# Variants of a minibinder against a Bacillaceae spore coat protein

The starting design is a 78-residue minibinder that lays a β-sheet across helices of its target, a spore coat protein from Bacillaceae.

Target sequence: MNIQTPTIGEQDIVYSFLADLKRSAREYTTAVTESNCPEVRQVFEQLLQSTLKMQDQTYQLMSQQGWYNTSSPVLSAEINKQINTYTQTQTQTNQILQQNVGI

Starting design: SLFYGDYELDLEVHRGEATLLVFRKGKQEYDVLSRKFGDDWAALVFDVDKGKAYTIVAKSKEDVIEKAVEVFEEYENQ

Here is the predicted structure of the unmutated complex.
Amino acid sequence: MNIQTPTIGEQDIVYSFLADLKRSAREYTTAVTESNCPEVRQVFEQLLQSTLKMQDQTYQLMSQQGWYNTSSPVLSAEINKQINTYTQTQTQTNQILQQNVGI
Amino acid sequence: SLFYGDYELDLEVHRGEATLLVFRKGKQEYDVLSRKFGDDWAALVFDVDKGKAYTIVAKSKEDVIEKAVEVFEEYENQ
């Protein structure tokens, strides 16, 4: 089964929208952290969550179409190491806490 | 409130060159990102249930929205 290359225009369009979504996510995060009114903050939180969902679906479109993922294999491996380290630390911390709280 | 067929435009947010449009029909929401792209208008229409997105290209913003509504109708008929 061969991966078909998309038209140049469609891939460029989708990539541009992905960039817009990433920028919007950063801006909504700033708006959340600067909002003192709970109702205003909740609106920005909802906008942020919607933006992240669209970013994920846009990324899934690129993946399903076989378009090149701009993530470097070296960067991805480094990120995965950080996740694994964090997970191990959290597991060890929880075990220590359970031992100290329980008998 | 603006309606496009049975779909109410519930939210319109302008962010630089891109605009998020949220349409509502009953409890269903349909998200569209649109922007001018050269001499054309382009959009992504999101299908939350299938985890897919569709590209639309047209000559005007209104044409992009009309085509997006056609995509919403296709989602509902599947």
């Amino acid at each position: 089964m061969n991966i078909q290359t998309p038209t140049i225009g469609e891939q460029d369009i989708v990539y541009s929208f992905l960039a817009d979504l990433k920028r919007s996510a950063r801006e909504y995060t700033t708006a959340v952290t600067e909002s003192n009114c709970p109702e205003v903050r909740q609106v920005f939180e909802q906008l942020l969550q919607s933006t992240l969902k669209m970013q994920d679906q846009t990324y899934q479109l690129m993946s399903q179409q076989g378009w090149y993922n701009t993530s470097s294999p070296v960067l991805s491996a480094e990120i995965n190491k950080q996740i694994n380290t964090y997970t191990q630390t959290q597991t060890q911390t929880n075990q220590i806490l359970q031992q100290n709280v329980g008998i | 409130s603006l309606f496009y067929g049975d779909y109410e435009l519930d939210l319109e947010v302008h962010r630089g060159e891109a605009t998020l449009l949220v349409f509502r029909k009953g409890k269903q929401e349909y998200d569209v990102l649109s922007r001018k792209f050269g001499d054309d208008w382009a959009a992504l229409v999101f299908d939350v249930d299938k985890g897919k997105a569709y590209t639309i290209v047209a000559k005007s913003k209104e044409d992009v929205i009309e085509k997006a509504v056609e995509v919403f109708e296709e989602y509902e008929n599947q």

In the middle of the sheet, binder Leu20, Leu33, Leu44 and Phe46 cover a hydrophobic patch around target Phe17, Leu21 and Met54. Binder Phe37 and Ala42 meet target Ile13, while binder Arg15 and Arg35 form salt bridges with target Glu27 and Asp20, respectively. All structures and binding effects here are computed, so they are plausible estimates rather than measurements. Every edit is to the binder, and each step starts from the baseline, the best design so far.

## Step 1: Arg15Ser and Val57Arg

Arg15 lies against target Tyr28 while pairing with Glu27, and Val57 only grazes target Ile13. Predicted binding is greatly improved, and this variant becomes the baseline. Ser15 hydrogen-bonds to target Ser24 and makes a backbone hydrogen bond with target Arg23, while Arg57 bonds to the backbone of target Ile8. These bonds may outweigh the lost salt bridge, though neither edit can be credited alone.

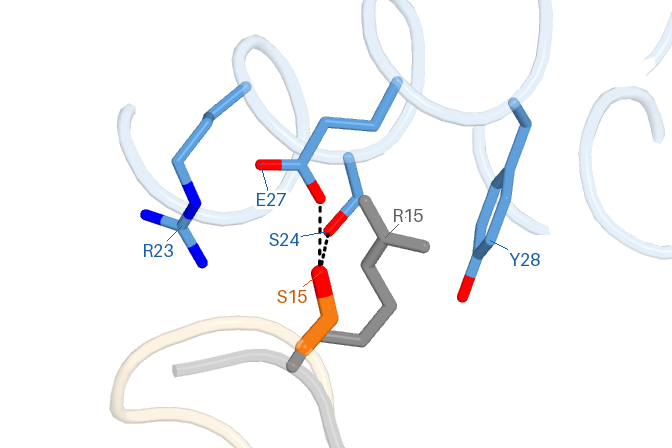
Arg15Ser, with the old side chain in gray, the new one in orange, and target Arg23, Ser24, Glu27 and Tyr28 in blue. In every panel, a dashed line is a polar contact in that particular model; the description keeps to bonds found in a majority of the models.

## Step 2: Gly16Gln and Arg57Trp

Gly16, in a loop, brushes target Arg23, and Arg57 bonds to the target's Ile8 backbone. Predicted affinity decreases sharply. No reliable pose emerges, so the cause is uncertain: the loop may need glycine's flexibility, or tryptophan may be unable to replace arginine's hydrogen bond.

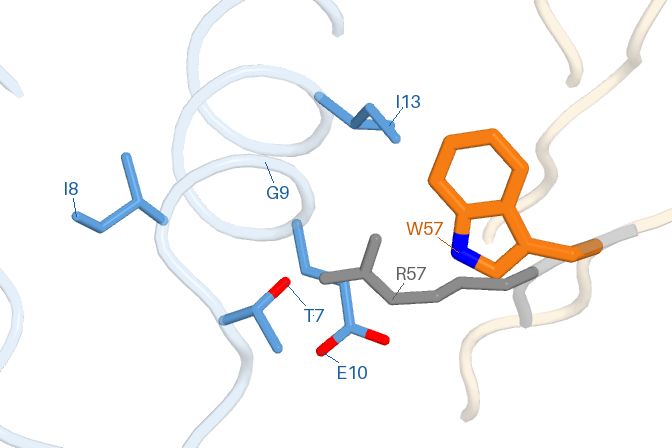
Arg57Trp beside target Ile8, Glu10 and Ile13.

## Step 3: Leu44Val and Arg57Tyr

Leu44, on strand 5, rests against target Phe17 and Thr58, while Arg57 reaches the target's Ile8 backbone. The pair is predicted to impair binding severely. The binder sits differently, with Val44 against target Glu10, Ile13 and Val14, and Tyr57 against target Ile13. Shortening a central side chain while losing a peripheral hydrogen bond may let the sheet slip.

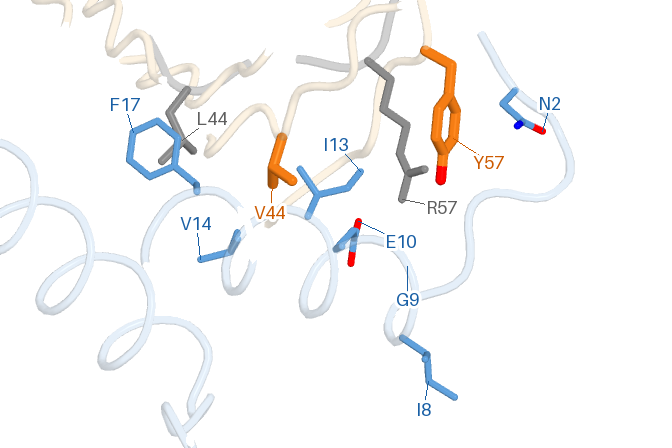
Arg57Tyr and Leu44Val with target Ile8, Glu10, Ile13, Val14 and Phe17.

## Step 4: Ala42Glu

The methyl group of Ala42, on strand 5, touches target Ile13. Predicted binding is greatly reduced, and the binder cannot be placed with confidence. Glutamate probably fits poorly against this hydrophobic surface, and nearby target Glu10 may repel it.

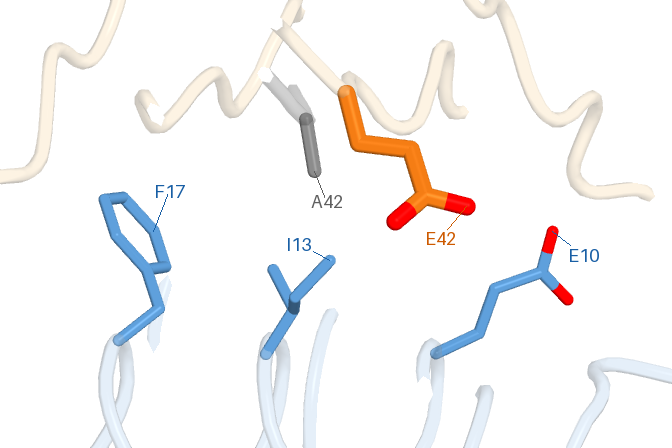
Ala42Glu near target Glu10, Ile13 and Phe17.

## Step 5: Ala42Tyr and Phe46Leu

On strand 5, Ala42 meets target Ile13 and Phe46 covers target Met54 and Gln57. These edits are predicted to diminish binding greatly, leaving no dependable pose. Tyrosine may crowd a tight space, or leucine may cover less than the ring does, but the effects cannot be separated.

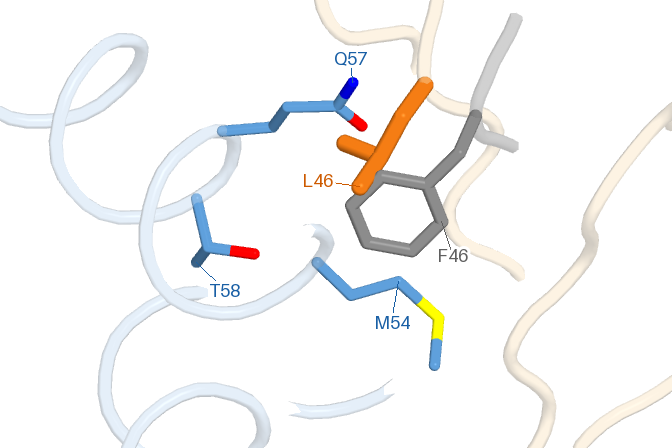
Phe46Leu, with the variant laid onto the baseline's pose, beside target Met54, Gln57 and Thr58.

## Step 6: Val13Ile and Leu20Phe

Val13, on strand 2, skims target Tyr28 and Leu47, and Leu20, on strand 3, contacts target Met54. Predicted affinity decreases steeply. Ile13 meets target Leu47 and Phe20 stays on target Met54, but Arg57 loses its bond to target Ile8. The added bulk may shift the sheet enough to disturb that distant contact.

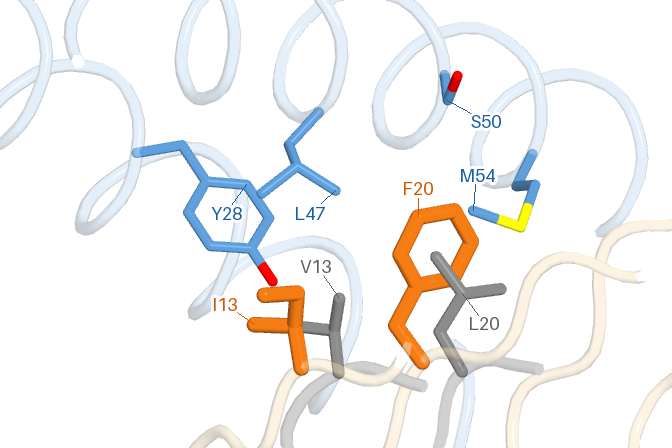
Leu20Phe and Val13Ile with target Tyr28, Leu47, Ser50 and Met54.

## Step 7: Ala18Lys and Ala42Leu

Ala18, on strand 3, sits against target Asp20, and Ala42 against target Ile13. Predicted binding is much reduced, and no convincing pose is found. Lysine could in principle pair with aspartate, and leucine suits isoleucine, so lack of room at one or both sites is a plausible cause.

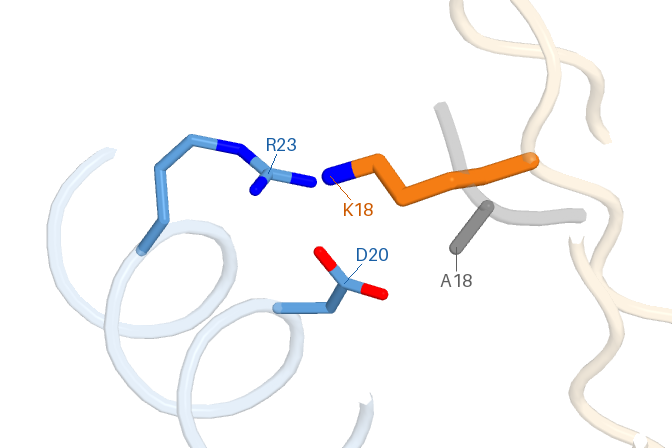
Ala18Lys, with the variant laid onto the baseline's pose, near target Asp20 and Arg23.

## Step 8: Leu11Trp

Leu11, on strand 2, makes only glancing contact with target Leu47. Predicted binding is essentially unchanged, so the baseline keeps leucine. Trp11 reaches target Val43, suggesting that this edge has room for a large ring but gains little from it.

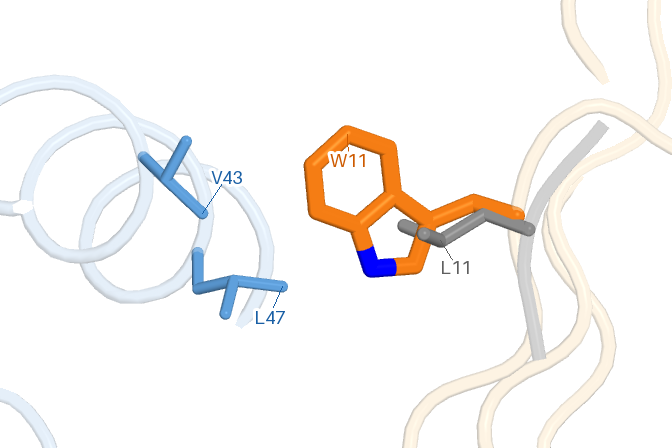
Leu11Trp beside target Val43 and Leu47.

## Step 9: Asp49Glu and Ala53Leu

Asp49, in a loop, has no lasting target contact, and Ala53, on strand 6, hardly reaches target Gln57 and Leu61. The pair is predicted to improve binding, and both edits are carried forward. Leu53 lies against target Gln57 and Thr58, while Glu49 stays free. Binder Leu11, Val13 and Asp31 gain contacts with target Leu47, Tyr28 and Ser50, respectively, although others lapse, including that of binder Leu20 with target Met54. Leucine may fill a gap, but its contribution is not isolated.

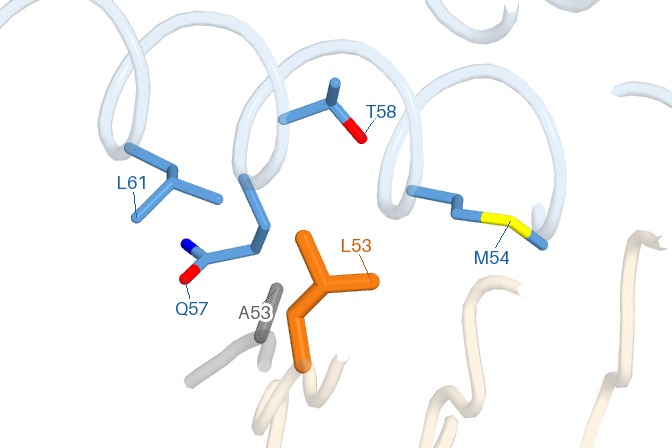
Ala53Leu with target Met54, Gln57, Thr58 and Leu61.

## Step 10: Asp31Ser and Arg35Met

On strand 4, Asp31 hydrogen-bonds to target Ser50 and touches target Met54. Arg35 lies across target Phe17 and pairs with target Asp20. Predicted affinity decreases greatly. Ser31 still touches target Met54, and Met35 meets target Ser16, Phe17 and Asp20, but the hydrogen bond and salt bridge are gone. Packing alone apparently cannot replace them.

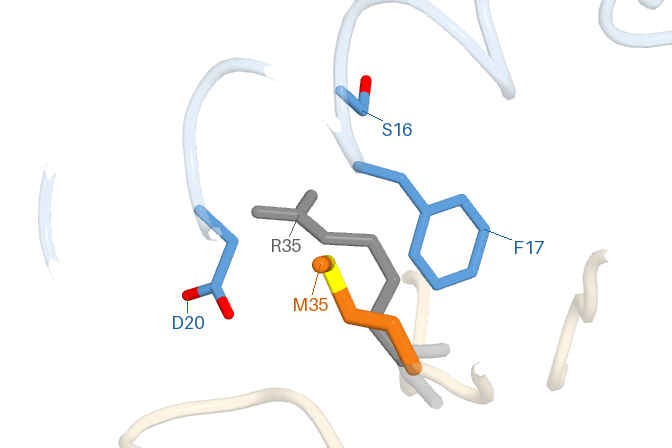
Arg35Met beside target Ser16, Phe17 and Asp20.

## Step 11: Ser15Asp and Ser34Ala

In this baseline, Ser15 hydrogen-bonds to target Arg23, Ser24 and Glu27, while Ser34 grazes target Phe17. The edits are predicted to impair binding heavily. Asp15 retains only the bond to target Ser24 and puts a negative charge beside target Glu27. Since Ala34 makes the same faint contact as before, repulsion and lost bonds at position 15 are the likelier cause.

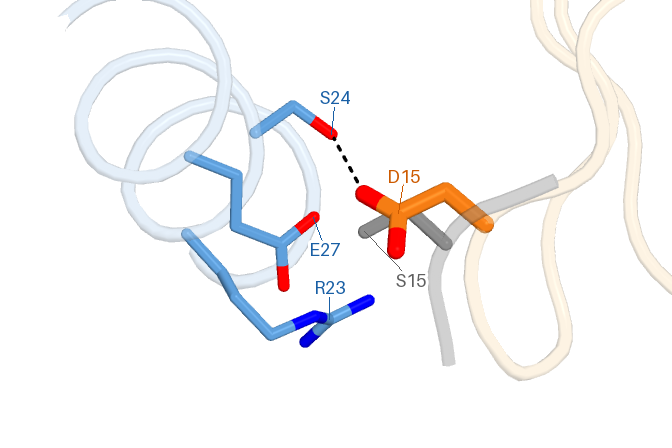
Ser15Asp with target Arg23, Ser24 and Glu27.

## Step 12: Arg24Asn

Binder Arg24, on strand 3, just brushes target Gln46. Predicted binding is sharply reduced. Asn24 has no steady partner, binder Leu11 leaves target Leu47, and binder Ser15 loses a hydrogen bond to target Arg23. The edited residue's own contacts do not explain so large an effect.

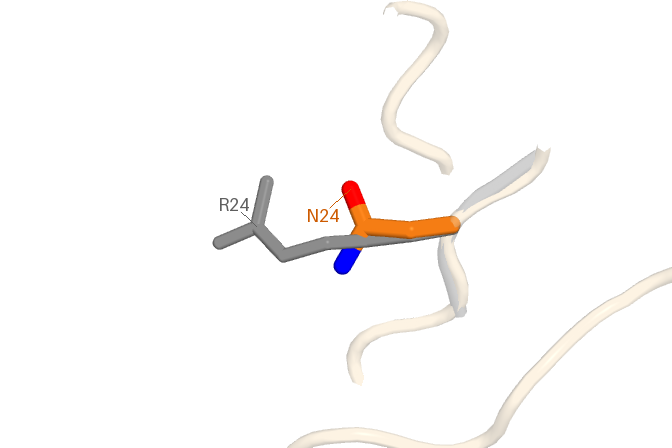
Arg24Asn, with the old binder laid onto the new pose and no target residue close enough to draw.

## Step 13: Arg35Gly and Gly51Asp

Arg35 contacts target Phe17 and Asp20, close to the like charge of target Arg23, and Gly51 lightly touches target Gln57. Together the edits are predicted to diminish binding severely, and the pose becomes unreliable. Glycine removes the salt bridge and may weaken strand 4, though Asp51 could also contribute.

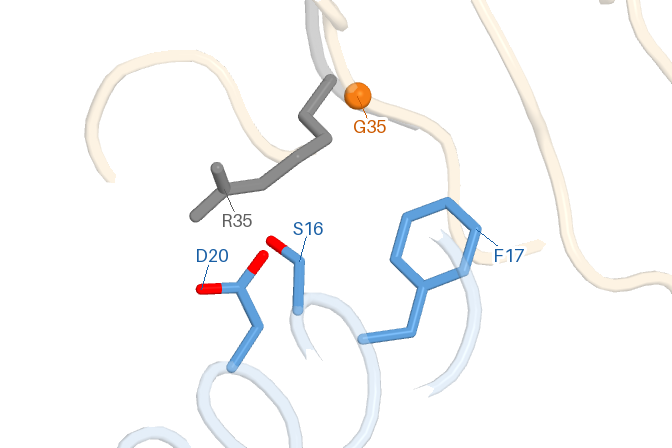
Arg35Gly near target Ser16, Phe17 and Asp20.

## Step 14: Leu33Tyr and Val48Phe

Leu33, on strand 4, nestles against target Phe17 and Leu21, while loop residue Val48 skims target Ser50 and Lys53. Predicted affinity decreases by a wide margin. Tyr33 adds a hydrogen bond to target Ser24, and Phe48 covers target Lys53, Met54 and Gln57, but binder Leu11, Val13 and Asp31 lose packing. The larger rings may prop that part of the sheet away from the helices.

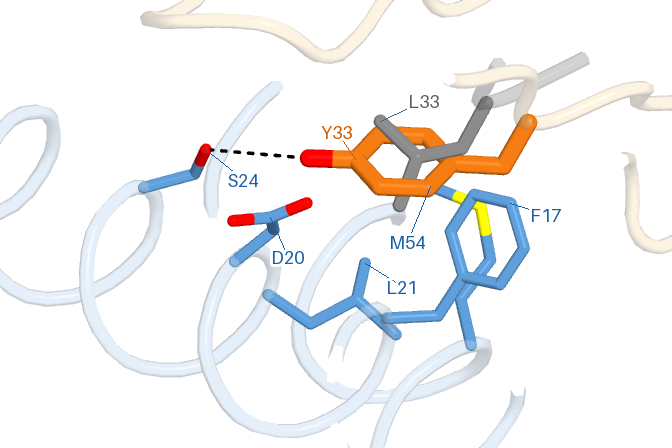
Leu33Tyr among target Phe17, Asp20, Leu21, Ser24 and Met54.

## Step 15: Tyr54Lys

Binder Tyr54, on strand 6, has no persistent contact with the target. The edit is predicted to boost binding and joins the baseline. Lys54 makes no steady contact either, yet binder Leu20, Phe37 and Val48 gain packing against target Met54, Ile8 and Lys53, respectively, while binder Ala42 and Phe46 lose some. The effect seems indirect, and the contacts leave its cause open.

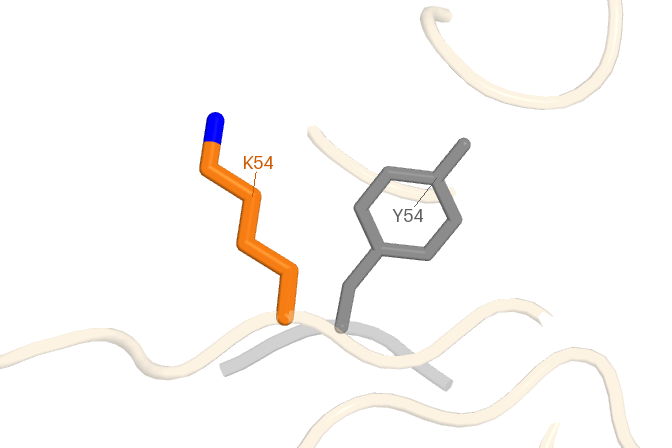
Tyr54Lys, with no target residue near enough to show.

## Step 16: Val13Ile

Val13 now rests against target Tyr28. Predicted binding is about the same, and valine stays. Ile13 contacts target Leu47 instead, and binder Ser15 loses its bond to target Ser24. This tolerance points toward Leu20Phe as the trouble in step 6, although the baselines differ.

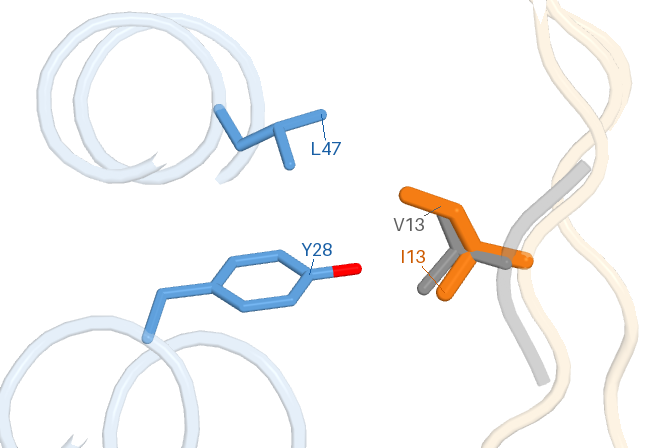
Val13Ile beside target Tyr28 and Leu47.

## The resulting design

The highest-ranked variant carries Arg15Ser, Asp49Glu, Ala53Leu, Tyr54Lys and Val57Arg. Its predicted binding is greatly improved over the start, and its interface is modelled with confidence.

Final sequence: SLFYGDYELDLEVHSGEATLLVFRKGKQEYDVLSRKFGDDWAALVFDVEKGKLKTIRAKSKEDVIEKAVEVFEEYENQ

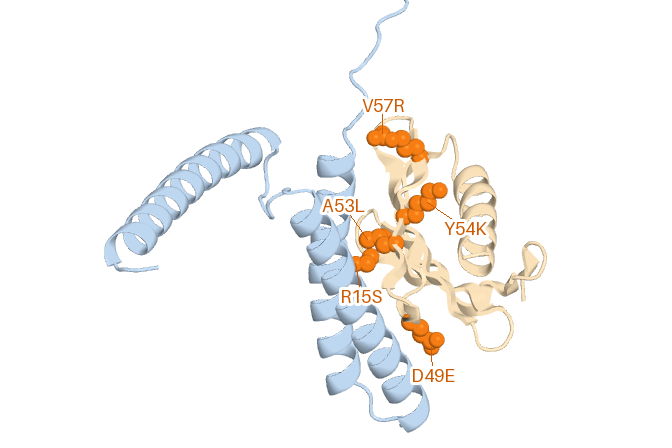
The whole final complex, with the target pale blue, the binder pale orange and the side chains that differ from the start as orange spheres.

## What this target wants from a binder

The predictions favor a sheet with a closely fitted hydrophobic center: binder Leu33 and Leu44 on target Phe17, Leu20 and Phe46 on target Met54, and Phe37 spanning target Ile8, Ile13 and Phe17. Aliphatic residues at binder positions 11, 13 and 53 extend this surface, with Leu53 ending up against target Leu61. Alanine appears to suit binder position 42, and perhaps 18.

Around that center, they favor specific polar partners. Binder position 15 suits a small, neutral hydrogen-bonding residue facing target Arg23, Ser24 and Glu27. Binder Arg35 pairs with target Asp20, Thr55 bonds to target Glu10, and Arg57 reaches the target's Ile8 backbone. Arginine is also preferred to asparagine at binder position 24, and lysine to tyrosine at 54, despite little direct contact.

The predictions argue against acidic residues at binder positions 15 and 42, extra bulk at 18, 20, 33, 42 and 48, smaller side chains at 44 and 46, and replacing Arg35 or Arg57. Most of these cautions come from paired edits, so they are firmer for the combinations than for any single position.